# Nanobody variants against a Micrococcaceae protease inhibitor I42 family protein

Target, a protease inhibitor I42 family protein from Micrococcaceae (possibly a single domain of it): MINVVAGEMFTVDFRATPSTGYQWSVTGIPDAVELVENRFVPDGPAADPAPRAGAGGTHTFTFLANHNGRIVLHFELKRVWEETGIDHRDVAVTIG

Starting nanobody, numbered sequentially along the chain: QVQLVESGGGLVQAGGSLRLSCTASGRTSSNYNMAWFRQAPGKEREFLATVLWIGDSTYYMDSVKGRFTISRDKGKNTVYLQMDSLKPEDTAVYYCTAAPVGINKFSYWGQGTQVTVSS

Backbone model:
């Protein structure tokens, strides 16, 4: 459950290993919010080793809350070239 | 918005090679997974190959694995499809497409380039 005020931004974060082709995505964004950014940030090494294929990181979705209300954001883990996902997450958001 | 333009199609003899290019313009600094599809006459559009933004990982359909190579030059906003050992059944319109990372949908499509492989 996320609580936010209209006019403010909020984020939803996922762990990801995008070199496998599986990525989280949001499906069907309600009018009350707007997706303003999505970024993948690879895990930073504590000691500066070179990035490697298969490395994990954090995928952050940033939304702007436009209107008061209650919504559910639906996220799916899938490969973009495949029809069926392998996981899903629902995130309830109250904008007030 | 992103516009995609394919080039490099044409007529080639079986066993030959072609290199397709797809240049992106507009909002091109974003993270995109890029792919090639093709559509032969009377058939549905089929996925061929993709290059992912993260790690430049590549995936291929079995029908083209070992013959086709997808690659990307991020500095030129260009993705390539090197096609070797071409067969008549590779005859199709080839489409470049882009999916923003985090949106599992190919949102942008080029107009296509014709590839014809004669026996």

All structures and effects described here were computed, and none was confirmed by experiment.

## 1. I54V

The binder carrying I54V was predicted to match the starting design, the initial running best, in binding the target. In CDR2, I54 had rested against the target's P18 and F40. Valine, one carbon shorter, kept P18 and exchanged F40 for S19, which suggested some freedom in how this patch was covered. Isoleucine was retained.

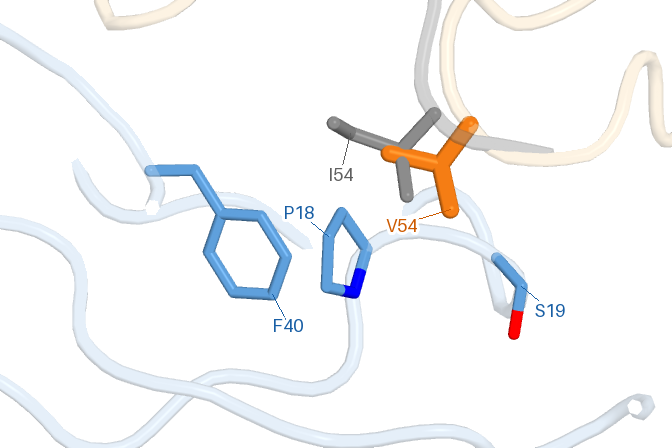
Close-up of I54V with target P18, S19 and F40; the old side chain is gray, the new one orange and the target's residues blue. Throughout, dashed lines are the polar contacts of just the one model drawn; the text follows the consensus of the predictions, so the two can differ.

## 2. I103L

With I103L, predicted recognition of the target continued essentially unaltered. This CDR3 residue had only grazed the target's Q23, S25 and L35, and leucine made similarly faint contact with S25 and L35. Moving the branch point of such a peripheral side chain probably mattered little, and I103 stayed.

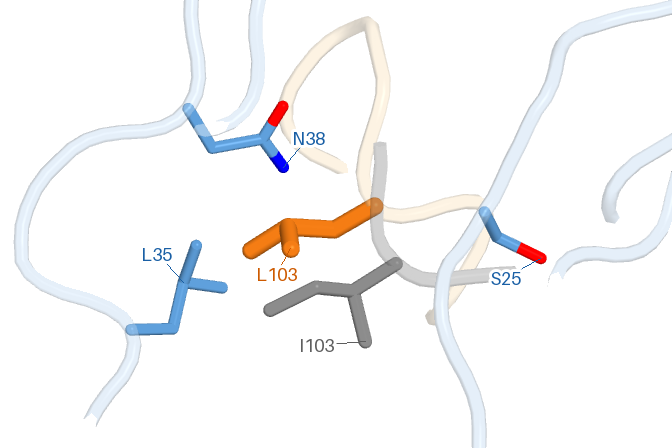
I103L with target residues S25, L35 and N38.

## 3. V101D

V101D was predicted to be a roughly neutral change. Residue 101 in CDR3 hydrogen-bonded to the target's N38 through its backbone, which either side chain allowed. Aspartate added contact with N38, and binder N33 gained a hydrogen bond to target Q23. These additions brought no clear benefit, and the mutation was not kept.

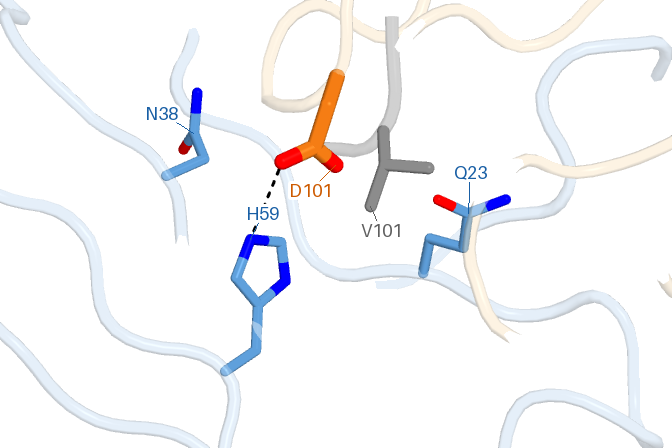
V101D with target residues Q23, N38 and H59.

## 4. S57A

Judged against the running best, the S57A variant's modelled hold on the target was neither firmer nor looser. Serine and alanine at this CDR2 position both just brushed the target's S19. The serine hydroxyl had formed no hydrogen bond to the target, so removing it apparently cost little. S57 remained.

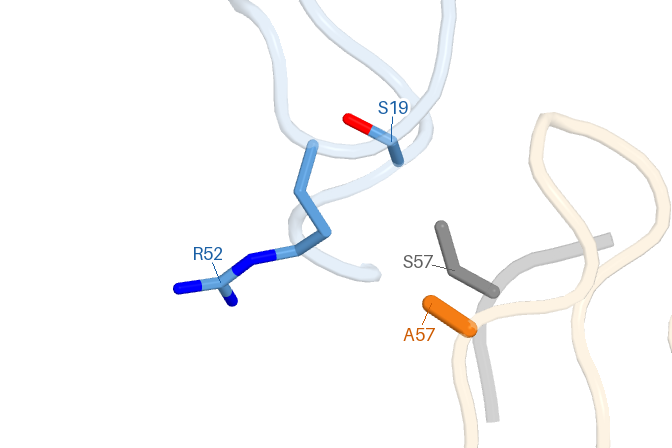
S57A with target residues S19 and R52.

## 5. L52W

For the L52W variant, predicted affinity stayed about level. Leucine in CDR2 had lain against the target's S19 and W81, whereas tryptophan met P18 and G21 and hydrogen-bonded to the P18 backbone.

Elsewhere, binder N33 bonded to target Q23, and binder W53 and V101 gained contact with target R39 and N38, respectively. Binder N104, however, lost its bond to the target's Q23 backbone and its packing against K78. Gains and losses may have cancelled, and the running best was unchanged.

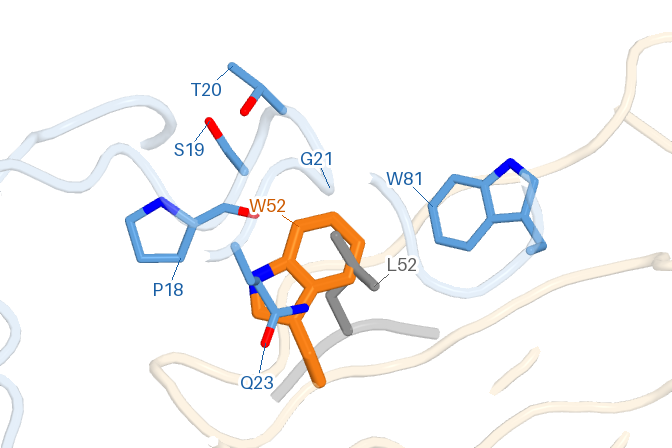
L52W with target residues P18, S19, T20, G21, Q23 and W81.

## 6. I54Y+F106W

The binder carrying I54Y+F106W was predicted to perform about as well as the running best. Tyrosine at CDR2 position 54 kept the target's P18 and F40 and also reached S19 and P51. Tryptophan at CDR3 position 106 covered target V80 and W81, as phenylalanine had. The larger rings fitted without a net advantage, although opposing effects could not be excluded. Neither was carried forward.

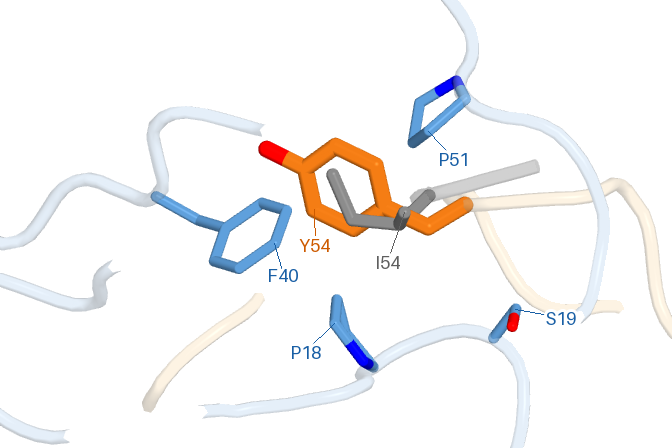
I54Y with target residues P18, S19, F40 and P51.

## 7. F106L

Once F106L was made, predicted recognition of the target improved. Phenylalanine had touched both V80 and W81 in a target loop, while leucine touched only V80. Binder N33 and W53 gained hydrogen bonds to target Q23, and W53 also met N38. Binder L52 lost contact with target W81, and binder N104 no longer lay against K78.

The smaller side chain may have let the neighbouring loops settle more favorably, since its own contacts did not explain the gain. This variant became the running best.

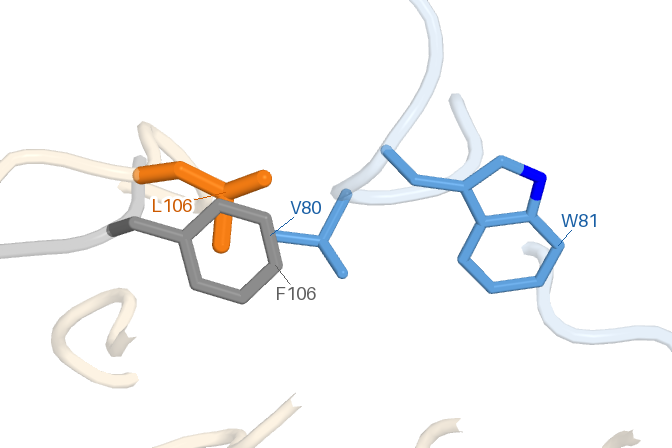
F106L with target residues V80 and W81.

## 8. T50I

T50I was predicted to give a worse binder. Both threonine and isoleucine at this CDR2 position leaned on the target's W81, but the surroundings shifted. Binder W53 lost its hydrogen bond to target Q23 and its contacts with N38 and R39. Binder L52 picked up target G21, while binder N104 bonded to S25 and regained K78.

A more hydrophobic side chain would ordinarily suit a tryptophan ring, so the penalty may have come from the rearrangement in this background. The running best kept T50.

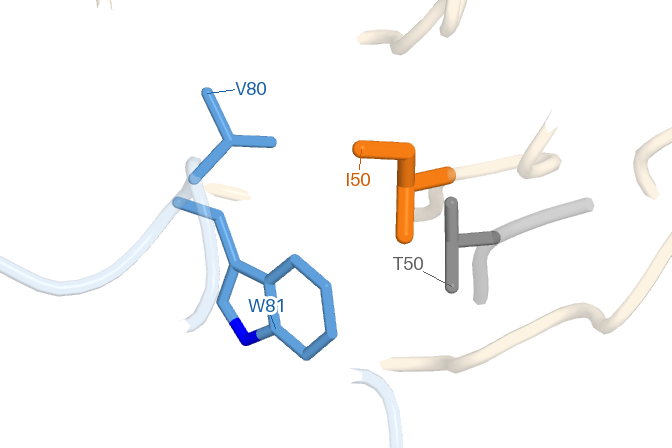
T50I with target residues V80 and W81.

## 9. N33D

Relative to the running best, the N33D variant's modelled hold on the target was firmer. This CDR1 residue hydrogen-bonded to the target's Q23 both before and after the mutation. Aspartate is close to asparagine in size, and its carboxylate may have been a stronger acceptor for the glutamine amide.

Binder L52 and I54 gained contact with target G21 and H59, respectively, while binder W53 lost H59 and its own bond to Q23. N33D joined F106L in the running best.

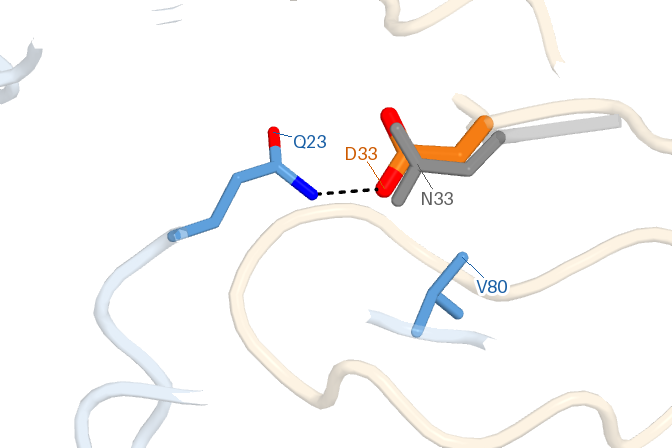
N33D with target residues Q23 and V80.

## 10. L106I

For the L106I variant, predicted affinity fell. Isoleucine still touched the target's V80, but binder W53 lost target R39 and F40, and binder L52 moved from G21 to P18. Framework residue F37 gained contact with target W81. Because leucine and isoleucine are equal in size and similarly hydrophobic, branching close to the backbone was a plausible cause of the poorer fit. L106 was retained.

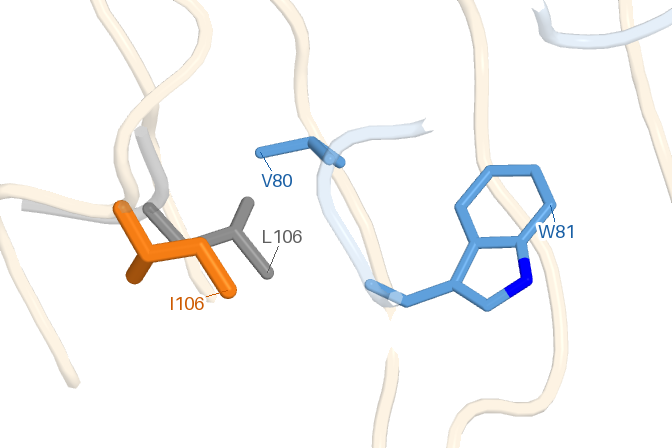
L106I with target residues V80 and W81.

## 11. D33L

The binder carrying D33L was predicted to underperform the running best by a wide margin. Leucine could not reproduce the aspartate's hydrogen bond to the target's Q23 and instead lay against V80 and W81. Binder L52 also lost contact with Q23. The new hydrophobic contacts were apparently a poor exchange for the polar pairing that both asparagine and aspartate could provide. D33 stayed.

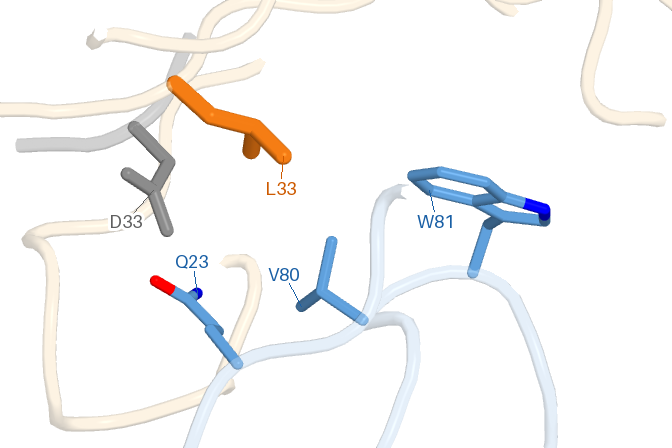
D33L with target residues Q23, V80 and W81.

## 12. S57Y

With S57Y in place, predicted recognition of the target was about the same. In the running best, S57 now rested on the target's P18, and tyrosine extended that contact to S19. Binder Y59 gained contact with S19 and hydrogen bonds to the P18 and S19 backbones. Meanwhile binder L52 lost target G21, and binder W53 lost N38 and R39. As with alanine earlier, there was no net benefit, and serine was kept.

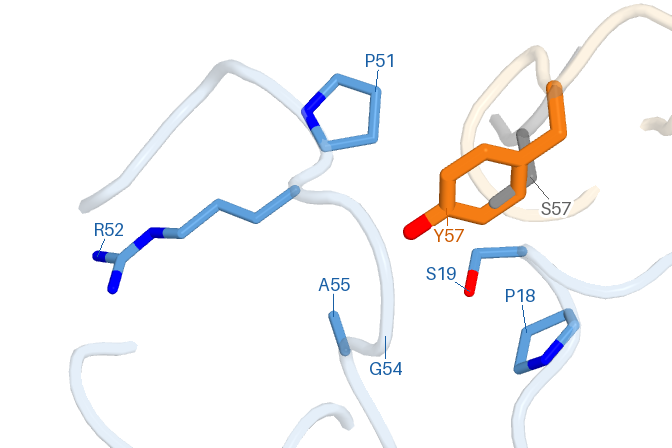
S57Y with target residues P18, S19, P51, R52, G54 and A55.

## 13. A99T

A99T was predicted to weaken binding. Alanine in CDR3 had only skimmed the target's V80 in the running best, and threonine pressed more closely against it. Binder I103 gained target L35, and binder N104 gained T27 and a backbone hydrogen bond with V26. Binder W53, however, lost target N38, R39 and F40. The added bulk may have nudged CDR3 and the rest of the binder into a less favorable position, and A99 was retained.

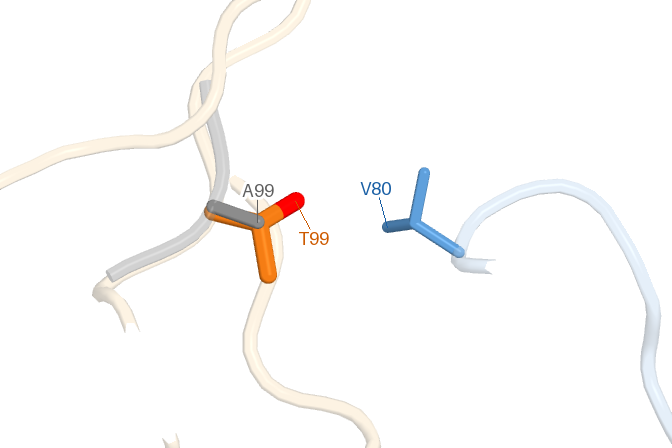
A99T with target residue V80.

## 14. N104D

Compared with the running best, the N104D variant's modelled hold on the target was looser. Asparagine in CDR3 had hydrogen-bonded to the target backbone at Q23, K78 and V80 and nestled against S25 and V80. Aspartate instead touched T27 and formed a salt bridge with K78, close to the target's negatively charged E76. Binder W53 also lost target F40.

Unlike asparagine, a charged aspartate side chain cannot donate hydrogen bonds to backbone carbonyls. That loss and repulsion from E76 probably outweighed the salt bridge, and N104 stayed.

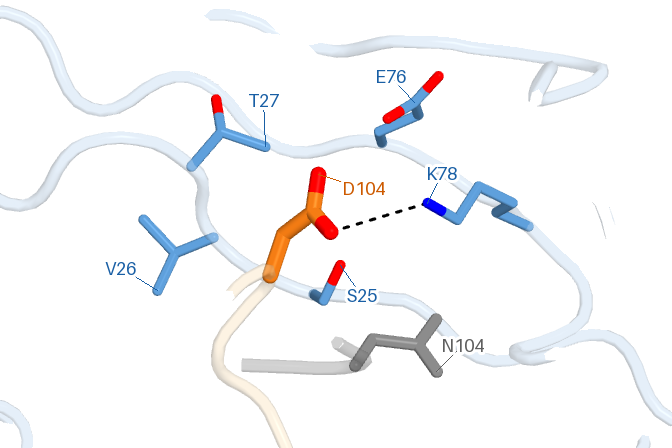
N104D, with the old binder laid onto the new pose, beside target S25, V26, T27, E76 and K78.

## 15. W53E+G102A

For the W53E+G102A variant, predicted affinity dropped. Tryptophan in CDR2 had covered N38, R39 and F40 along a target strand, whereas glutamate found no lasting contact, even with the positively charged R39. Alanine in CDR3 preserved the backbone hydrogen bond that glycine had made with target V26, but neighbouring V101 lost its bond and contact with target N38. Either mutation could have contributed, and neither was kept.

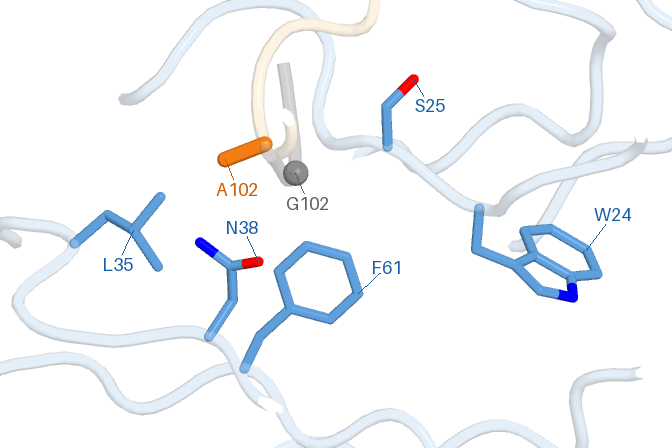
G102A with target residues W24, S25, L35, N38 and F61.

## 16. G102F

The binder carrying G102F was predicted to bind less well than the running best. Phenylalanine reached the target's L35 but gave up the backbone hydrogen bond with V26. Binder W53 lost target R39 and F40, and binder I54 lost P18, although binder L106 gained W81. Glycine probably let CDR3 lie close to the target strand in a way that a bulky ring did not. G102 remained.

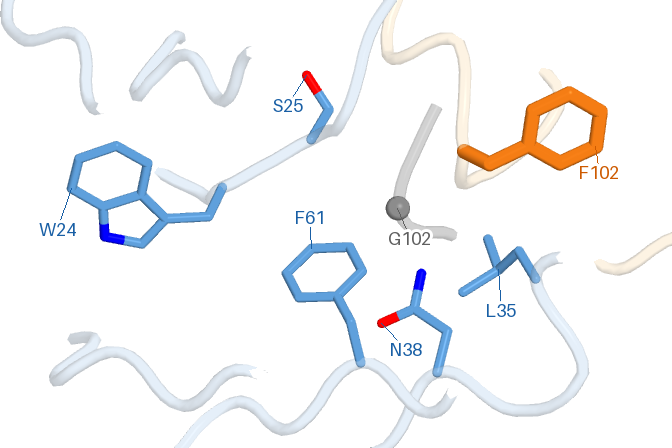
G102F with target residues W24, S25, L35, N38 and F61.

## 17. W53Q

When W53Q was introduced, predicted recognition of the target deteriorated. Glutamine, like glutamate before it, made no persistent contact where tryptophan had spanned the target's N38, R39 and F40. The broad indole ring probably supplied a surface that these smaller polar side chains could not replace. This suggested that losing tryptophan had also contributed to the W53E+G102A result, without showing whether alanine was harmless. W53 was retained.

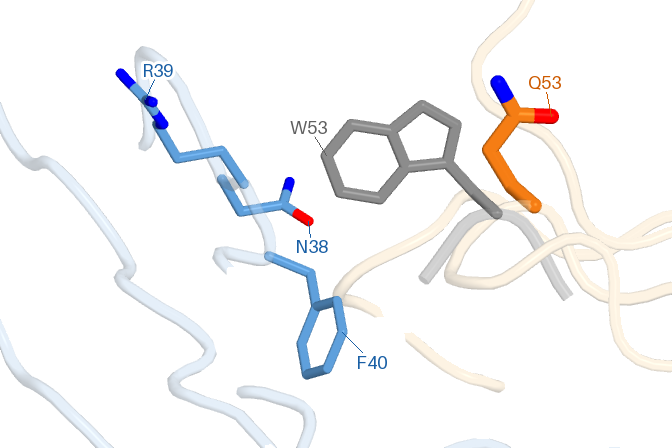
W53Q with target residues N38, R39 and F40.

## 18. T50I+L52M

T50I+L52M was predicted to give a better binder. Both CDR2 positions kept their partners: isoleucine lay against the target's W81, and methionine against G21 and Q23. Binder W53 lost target F40, and these contacts did not account for the improvement.

T50I alone had been unfavorable, but that was before N33D. Flexible methionine may have made room for isoleucine, or D33 may have changed the setting. L52M was never tested alone, so the gain could only be assigned to the pair, which was carried forward.

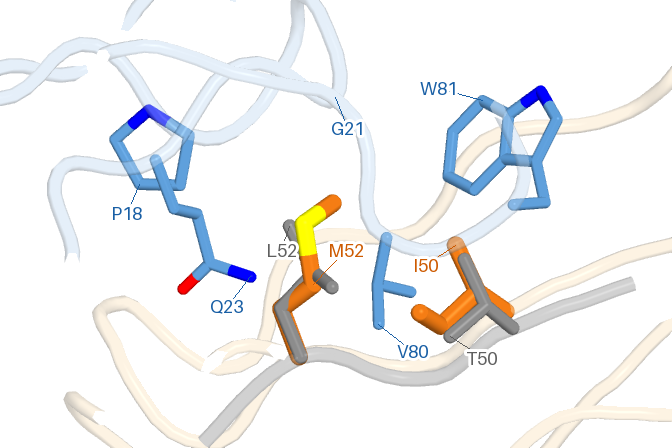
T50I+L52M with target residues P18, G21, Q23, V80 and W81.

## Overall best design

The best design was N33D+T50I+L52M+F106L. It was predicted to bind far better than the starting nanobody, with moderate confidence in the modelled interface.

Final sequence: QVQLVESGGGLVQAGGSLRLSCTASGRTSSNYDMAWFRQAPGKEREFLAIVMWIGDSTYYMDSVKGRFTISRDKGKNTVYLQMDSLKPEDTAVYYCTAAPVGINKLSYWGQGTQVTVSS

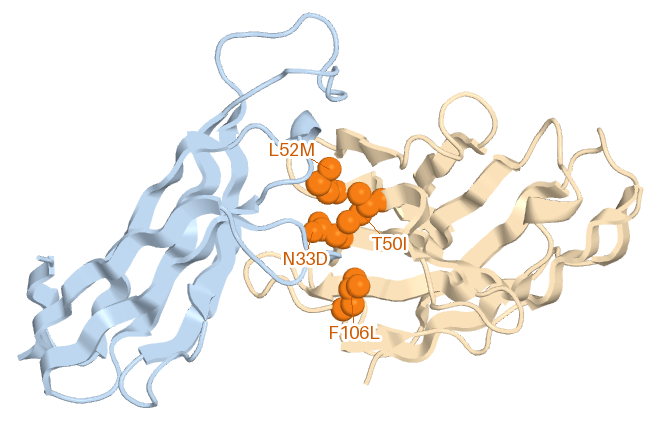
The whole final complex, with the target in pale blue, the binder in pale orange and side chains that differ from the start as orange spheres.

## What the predictions favored for this target

The predictions favored specific polar partners. Target Q23 was best served by a hydrogen-bonding side chain at binder position 33, with aspartate ahead of asparagine and leucine far behind. The target backbone around K78 and V80 suited the neutral amide of binder N104. Binder V101 and G102 used their backbones to bond to target N38 and V26.

Around the target's V80 and W81, shape appeared to matter more than bulk. Leucine was preferred to phenylalanine or isoleucine at binder position 106, and alanine to threonine at 99. Binder F47, I50 and Y59 covered W81, with Y59 also bonding to target R79. I50 was favored only in the design that also carried M52 and D33. The target strand at N38 and R39 suited the large aromatic ring of binder W53.

The changes to avoid were a hydrophobic replacement at binder position 33, a negative charge at 104 near target E76, a bulky ring at 102, and smaller polar residues at 53. Positions 54, 57, 101 and 103 tolerated the substitutions tried but offered no predicted gain.